Designing a nanobody against a Pseudoalteromonas DUF6968 protein

The surface that this nanobody covered on its target, a DUF6968 domain-containing protein from Pseudoalteromonas, was made up of the N-terminal tail, a loop bearing acidic residues, a short strand and a neighbouring helical face. It offered a mixture of charged groups, hydrophobic side chains and exposed backbone.

Target sequence: MNELAPISNIFSTLIASREFELFNCTGTEKVTVEIGTPVNDVETVSGYDWRCPIKIIIGSKIINDRACGVDSFQALSIAMNQLIKLRLETIAQEKEATIRLYSEEYDFEL

Starting nanobody: EVQLVESGGGLVQAGGSLRLSCVASGITYENDHMAWYRQPPGNERDWVATIYFDKTAYADSVKGRFTVSRDNAKNTLYLQMNSLEPEDTATYYCWDRYLDIWGQGTLVTVSS

This is the structural model for those sequences.
Amino acid sequence: MNELAPISNIFSTLIASREFELFNCTGTEKVTVEIGTPVNDVETVSGYDWRCPIKIIIGSKIINDRACGVDSFQALSIAMNQLIKLRLETIAQEKEATIRLYSEEYDFEL
Amino acid sequence: EVQLVESGGGLVQAGGSLRLSCVASGITYENDHMAWYRQPPGNERDWVATIYFDKTAYADSVKGRFTVSRDNAKNTLYLQMNSLEPEDTATYYCWDRYLDIWGQGTLVTVSS
Repeated sequence: MNELAPISNIFSTLIASREFELFNCTGTEKVTVEIGTPVNDVETVSGYDWRCPIKIIIGSKIINDRACGVDSFQALSIAMNQLIKLRLETIAQEKEATIRLYSEEYDFEL
Repeated sequence: EVQLVESGGGLVQAGGSLRLSCVASGITYENDHMAWYRQPPGNERDWVATIYFDKTAYADSVKGRFTVSRDNAKNTLYLQMNSLEPEDTATYYCWDRYLDIWGQGTLVTVSS
């Protein structure tokens, strides 16, 4: 049996957006996270699963990513509740920054 | 935090068996699409086995010798490796396809 096809990161139609701030000793930098419409194009052994694309925008840098799920609800939920947290925490750690939302320190575990 | 941690690797003689574990933390979803990959020394990472719901799939080179399974109560993915051959020597990784995250790997060395 062959390996399944790679999963696309191509962004779909925008459905939601949120601006975070990264704050460190050098100042404040805006990070925009966009969520796209779930897409039913993830190959599985018995059919297709869903992916929920996200886009992370920091200045001129754009990062395309995605979560998956068995349906559009799960893909969206995993993107919102797990993927965004995972990626932003990594970016914040690399920049020695804390994550803020609406100028308040943000804890994804709320 | 969200992470995958493999364990159970080691040195084993040809014909032997090992059971690898991959513990997922920070997430719990039954029926997640997960897989095992391996990277032989000096080579590319190769697909080994996949589990999705109650369905499994295997690379031809391991079919009949390896069994992938999971225990949802423990958030743990397993790879039972039997009849090991020197060609199975590799670092073994688990992969969560839904979040596109990898573990750090566990080394398996099969001596002749």

Residues are numbered sequentially along each chain, not by an antibody scheme. At the start, the binder's framework met the target's tail (M1 to E3), CDR2 lay against the target loop around T44 and D49, and CDR1 touched target T44 and I78. CDR3 reached both the target's strand (R66 to G69) and its helical face (I78 to R87).

All structures and effects described here were computed, and none was measured in an experiment. Each round made one or more substitutions in the parent sequence, meaning the best design up to that point, and was judged against it.

1. The first substitution was N31P, at a CDR1 position where the asparagine had no steady contact with the target. Predicted affinity rose sharply, and the variant became the parent sequence. The proline made no steady contact either, but binder G26 and T28 gained hydrogen bonds to target Q82. Because proline restricts the backbone, it probably favored a loop shape that presented these neighbours to the helix.

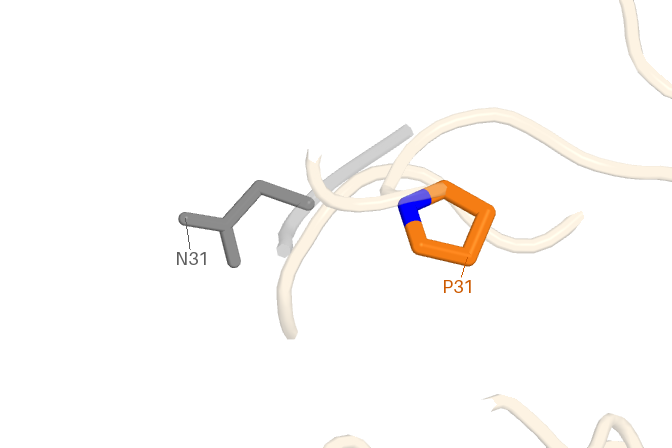
N31P, with the old binder laid onto the new pose, the old side chain gray and the new one orange; target residues, blue in the close-ups, are too distant to appear here. In every panel, a dashed line is a polar contact in that particular model; only those that persist from model to model count as bonds in the text.

2. This round combined T28Q/D32N/Y58I/Y98Q. Binder T28 had hydrogen bonded to target Q82, D32 had no steady partner, and Y58 grazed target M1. Binder Y98 had lain against target D49, C68 and G69, with hydrogen bonds to D49, R66 and C68. The set was predicted to strengthen binding and was carried forward. Binder Q98 gave up target D49, R66 and G69 but bonded to the C68 backbone through both its own backbone and its amide. Binder Q28 kept the backbone bond to target Q82, D100 gained one to target R87, and R97 lost its bond to target E43. A closer polar fit to the strand may have helped, although no single substitution could be credited.

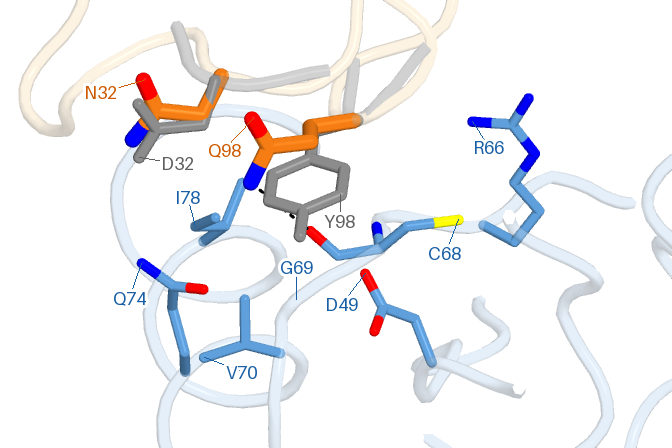
Y98Q and D32N, shown with target D49, R66, C68, G69, V70, Q74 and I78.

3. H33D replaced a CDR1 histidine that had rested on target T44. It was predicted to be beneficial and joined the parent sequence. The aspartate sat near target D49, a pairing of like charges that did not explain the gain. Elsewhere, binder D100 formed a salt bridge with target R66, R97 recovered its bond to the target E43 backbone while leaving L4, and T50 replaced K55 against target V45. The benefit may have come from this wider resettling.

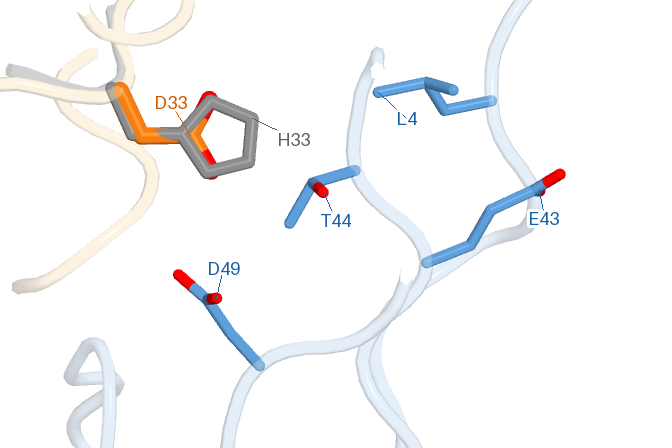
H33D, with target L4, E43, T44 and D49.

4. In Y29L/K55R/T56N/R97H, the first three positions had touched target I78 and Q82, S46, and (faintly) V45, respectively. Binder R97 had lain on target I7 and hydrogen bonded to the E43 backbone and to R66. Predicted affinity fell steeply, so the parent sequence was retained. The variant could not be placed reliably on the target. Histidine lacks arginine's reach and is usually uncharged, which offered one possible cause among the four changes.

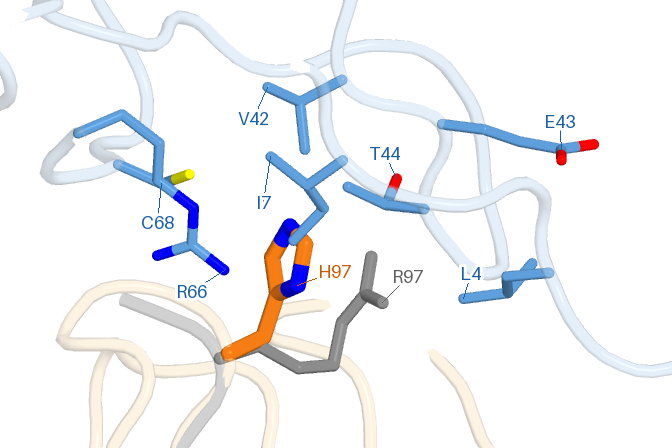
R97H, with the variant laid onto the earlier design's pose near target I7, E43, T44 and R66.

5. Next came I27T/Y52Q/A57M/I58L. Binder Y52 had covered target T44, V45 and D49 and hydrogen bonded to D49, while A57 rested on target M1. The two isoleucines had only brushed target Q82 and M1. The combination was predicted to weaken binding and was dropped. Binder Q52 kept target T44 and bonded to the V45 backbone but lost D49, and M57 moved onto target L4 and V45. The salt bridge from binder D100 also disappeared. The new contacts perhaps failed to make up for the aromatic ring, though its role was not isolated here.

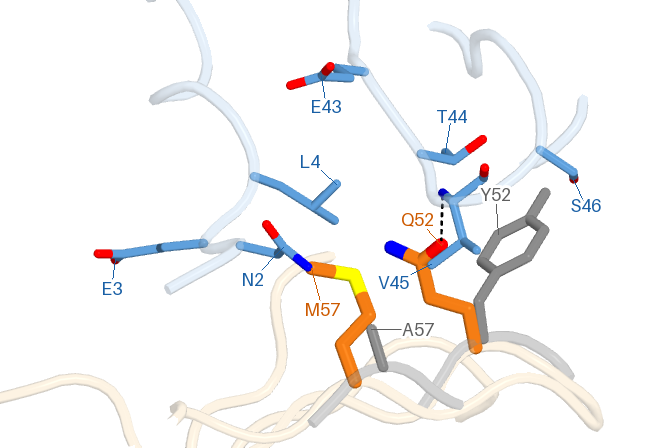
Y52Q and A57M beside target N2 to L4 and E43 to S46.

6. Y52L changed only that tyrosine, with its contacts to target T44, V45 and D49. The substitution was predicted to be severely damaging and was not kept. Leucine reached only target T44, and binder T50, K55 and D60 lost their respective contacts with target V45, S46 and M1. Together with the glutamine variant, this suggested that the site needed tyrosine's combination of a broad ring and a hydrogen-bonding tip.

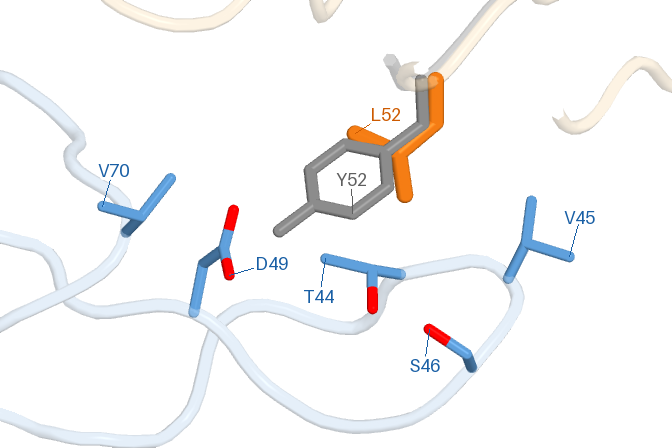
Y52L, with target T44, V45, S46, D49 and V70.

7. Q28T restored the starting residue where glutamine had leaned on target Q82 and bonded to it through the backbone. The reversal was predicted to be neutral, and Q28 stayed. Threonine kept both interactions and added a side-chain hydrogen bond to target Q82. An exposed hydrogen bond often gains little because it replaces bonds to water. The result also implied that the improvement in round 2 came from the other substitutions.

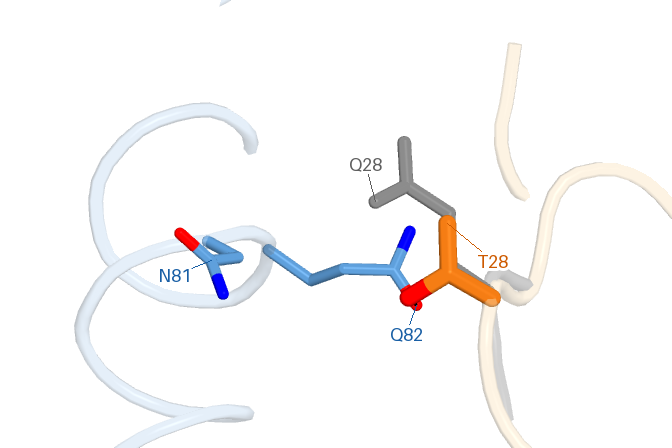
Q28T next to target N81 and Q82.

8. Y29V exchanged a CDR1 tyrosine that had lain across target I78 and Q82. Predicted affinity fell, and the tyrosine was retained. Valine only skimmed target Q74, I78 and Q82. Although hydrophobic, it was probably too short to cover the helical face as the ring had done.

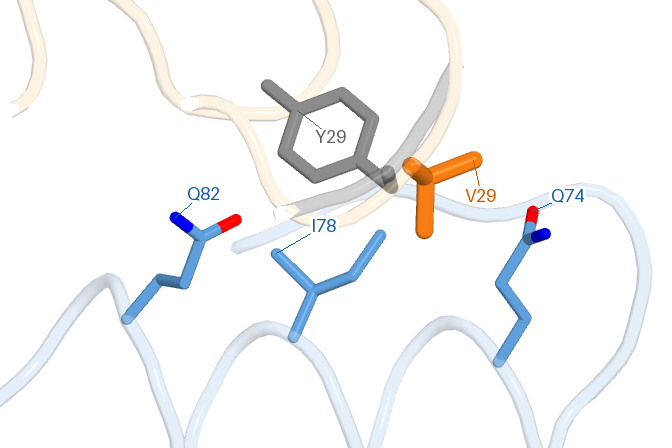
Y29V, shown with target Q74, I78 and Q82.

9. In CDR2, T50G altered a residue that had sat against target V45. This was predicted to be deleterious, leaving the parent sequence unchanged. Glycine made no steady contact, and binder Y52 shifted toward target L4, losing T44 and D49. A new hydrogen bond from binder N32 to target Q74 evidently did not compensate. A side chain at position 50 may have helped hold Y52 in place, either by filling space or by limiting backbone flexibility.

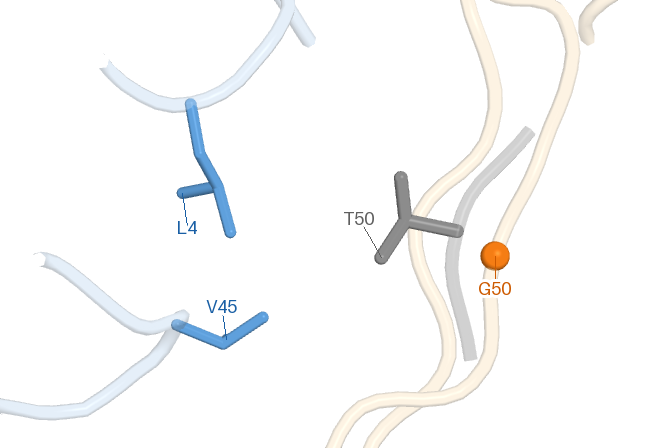
T50G, with target L4 and V45.

10. G26Q added a side chain to a binder residue whose backbone had hydrogen bonded to target Q82. Predicted affinity was essentially unchanged, and the glycine was kept. Glutamine made the same bond and nothing more, as might be expected when an interaction depends on the main chain alone.

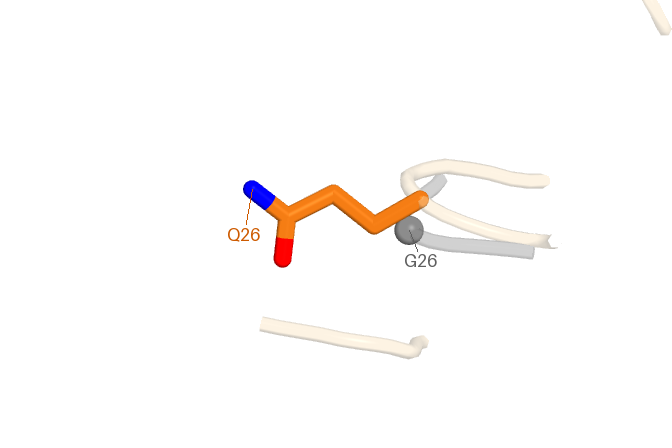
G26Q, with no target residue near enough to be drawn.

11. R97S was a single substitution of the CDR3 arginine that touched target I7, the E43 backbone and R66. It was predicted to weaken binding greatly and was discarded. No dependable binding arrangement emerged. With nothing else changed, the loss could be assigned to position 97, where arginine's length and hydrogen-bonding tip probably tied the target's tail and acidic loop to CDR3.

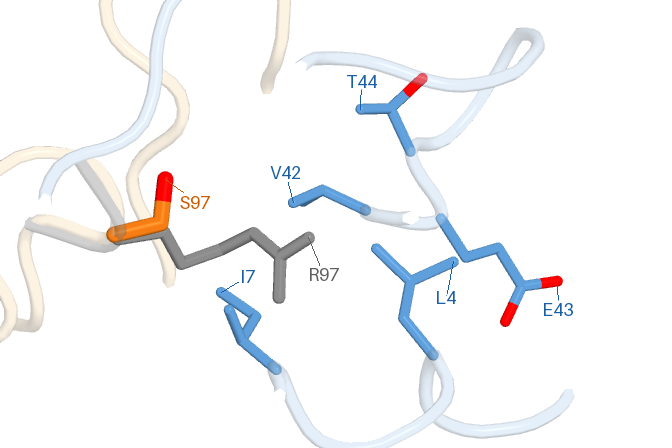
R97S, with the variant overlaid on the earlier design's pose beside target L4, I7, V42, E43 and T44.

12. This round introduced I58D/Q98Y/D100L/I101L. Binder Q98 had bonded to the target C68 backbone, and D100, though close to the acidic target D65, had made a salt bridge with R66 and a backbone bond to R87. Both isoleucines had been marginal contacts. The set was predicted to be damaging and was not adopted. Binder L100 still lay on target R66 but lost both polar interactions, and R97 lost its backbone bond to that residue. Binder Y98 traded the amide's hydrogen bond for contact with target G69 and I78, while D58 gained a backbone bond to target M1. The loss of polar pairing along the strand was a plausible cause.

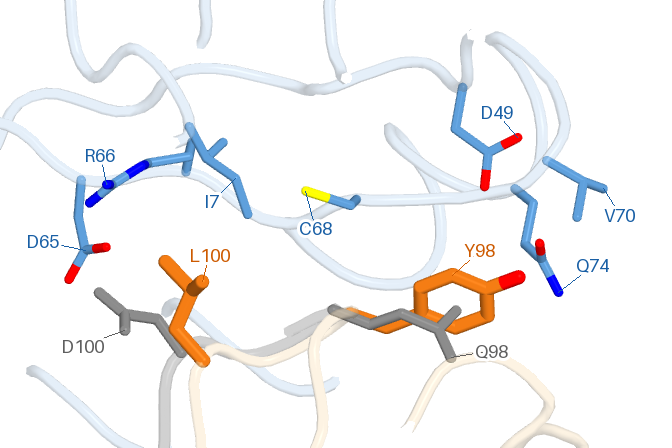
Q98Y and D100L among target residues including D49, D65, R66 and C68.

13. Y52I/R97I/Q98K/L99H involved the tyrosine on the target's acidic loop and three consecutive CDR3 residues. Binder R97 had engaged target I7, E43 and R66, Q98 had paired with target C68, and L99 had nestled among target I78, Q82 and L83. Predicted affinity fell far below that of the parent sequence, which was kept. The modelled complex was too uncertain for new contacts to be read. Earlier single substitutions at positions 52 and 97 had each been very costly, so little could be inferred about K98 or H99.

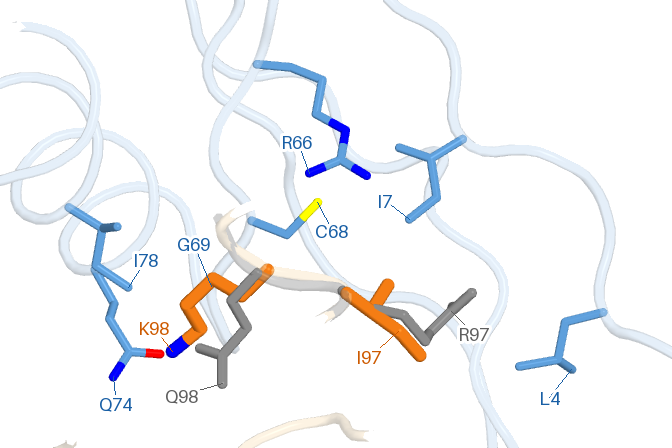
Q98K and R97I, with the variant laid onto the earlier design's pose near target I7, R66, C68 and I78.

14. T50F put an aromatic ring in place of the threonine that touched target V45. It was predicted to be tolerated, with no clear gain, so threonine remained. Phenylalanine settled against target E3 and L4 instead. Set beside the glycine result, this suggested that position 50 benefited from having a side chain but accepted quite different shapes.

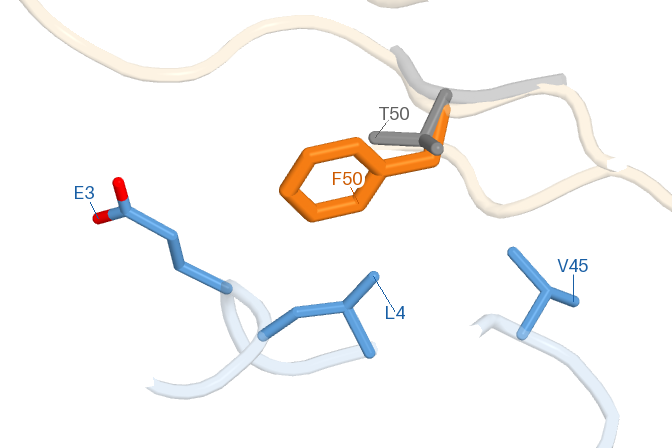
T50F, with target E3, L4 and V45.

15. The next set was F53L/I58L/R97G/D100T. Binder F53 had rested on target V70 and I58 had grazed target M1, while R97 and D100 had both engaged target R66, along with I7 and E43 for the former and R87 for the latter. These substitutions were predicted to be highly deleterious and were rejected. The binder's position on the target was left undefined. Given round 11, removal of the arginine could have been enough, although the other changes may have contributed.

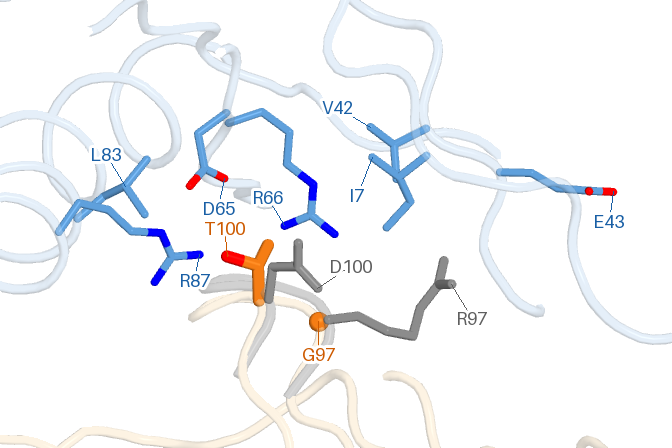
R97G and D100T, with the variant superposed on the earlier design's pose near target I7, E43, D65, R66 and R87.

16. I27L/F53M/L99R/I101L changed two peripheral isoleucines, the phenylalanine on target V70, and the leucine lodged among target I78, Q82 and L83. Binding was predicted to weaken drastically, and the parent sequence stood. No trustworthy complex was obtained, even though binder Y52 and R97 were intact. L99R was a reasonable suspect, since it would bring a long, positive side chain to a largely hydrophobic patch near target R87, but it was not tested alone.

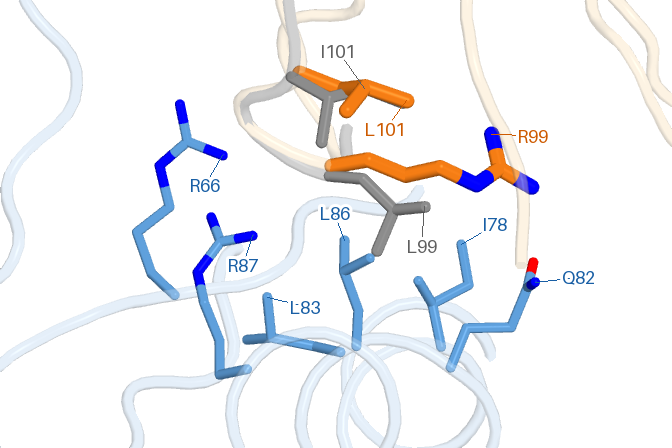
L99R and I101L, with the variant laid onto the earlier design's pose beside target I78, Q82, L83, L86 and R87.

17. I101L was then made alone, at a position that had lightly touched target L86 and R87. Its predicted effect was neutral, and isoleucine was retained. Leucine merely brushed target L86. This conservative exchange at the rim was therefore unlikely to have driven the losses in rounds 12 and 16.

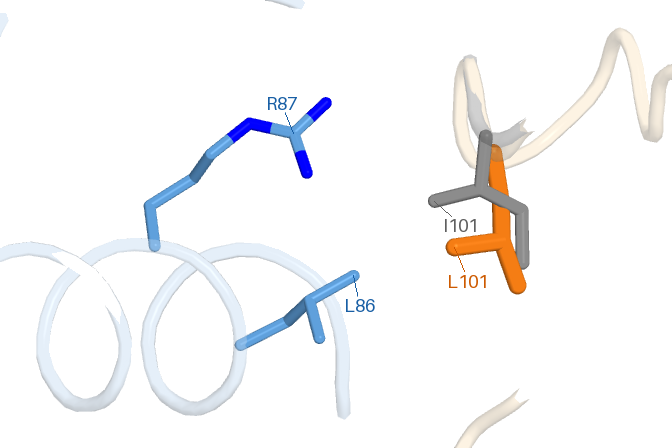
I101L next to target L86 and R87.

18. In Q28H/D33T/W95I/D100Y, binder Q28 had bonded to target Q82, D33 had sat near target D49, W95 had skimmed target I7 and R66, and D100 had paired with target R66 and R87. Predicted affinity fell heavily, and the variant was set aside. Binder H28 and G26 both lacked the bonds to target Q82, and I95 made no steady contact. Binder Y100 lay on target I7 and R66 without a salt bridge, and R97 lost its backbone bond to R66. Any relief from removing the like charge at position 33 was apparently outweighed by disruption at the helix and strand.

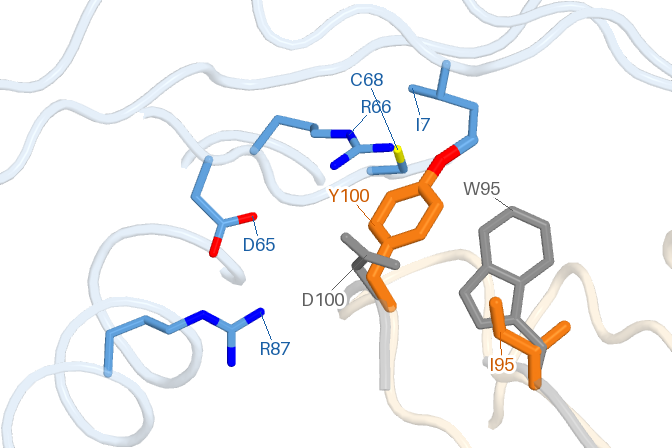
D100Y and W95I, with target I7, D65, R66, C68 and R87.

The best design overall was the parent sequence established in round 3, which carried T28Q/N31P/D32N/H33D/Y58I/Y98Q. Its predicted binding was far stronger than that of the starting nanobody, and its interface was modelled with confidence.

Final sequence: EVQLVESGGGLVQAGGSLRLSCVASGIQYEPNDMAWYRQPPGNERDWVATIYFDKTAIADSVKGRFTVSRDNAKNTLYLQMNSLEPEDTATYYCWDRQLDIWGQGTLVTVSS

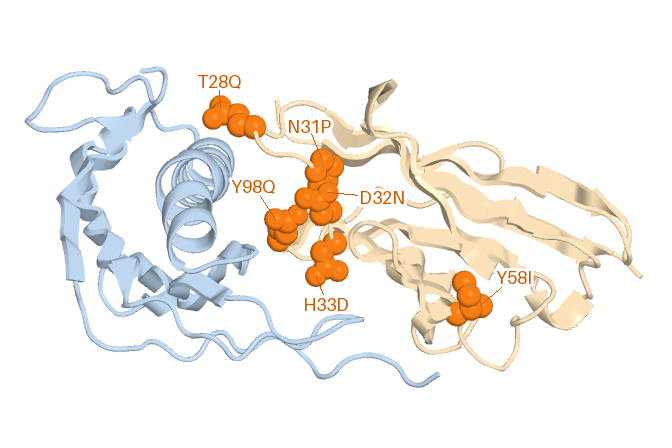
The whole final complex, with the target pale blue, the binder pale orange and the side chains that differ from the start as orange spheres.

For this target, the predictions most clearly favored arginine at binder position 97, reaching target I7 and the E43 backbone, and tyrosine at 52, covering the loop around target T44 and D49. They also favored a side chain larger than glycine's hydrogen at 50 and a large one, such as tyrosine, at 29 against the helix. Proline at 31 and aspartate at 33 were each predicted to be advantageous, apparently through contacts made by other residues.

Evidence from combined substitutions pointed less firmly to binder glutamine at 98 for the target C68 backbone, leucine at 99 for the hydrophobic helical patch, and aspartate at 100 for target R66. Binder framework residues Y37, W47 and D60 held the target's tail but were never varied, while positions 26, 28 and 101 tolerated the single exchanges tried. The predictions argued against shrinking binder residues 29, 50, 52 or 97 and, more tentatively, against placing a charge at 99 or removing the one at 100.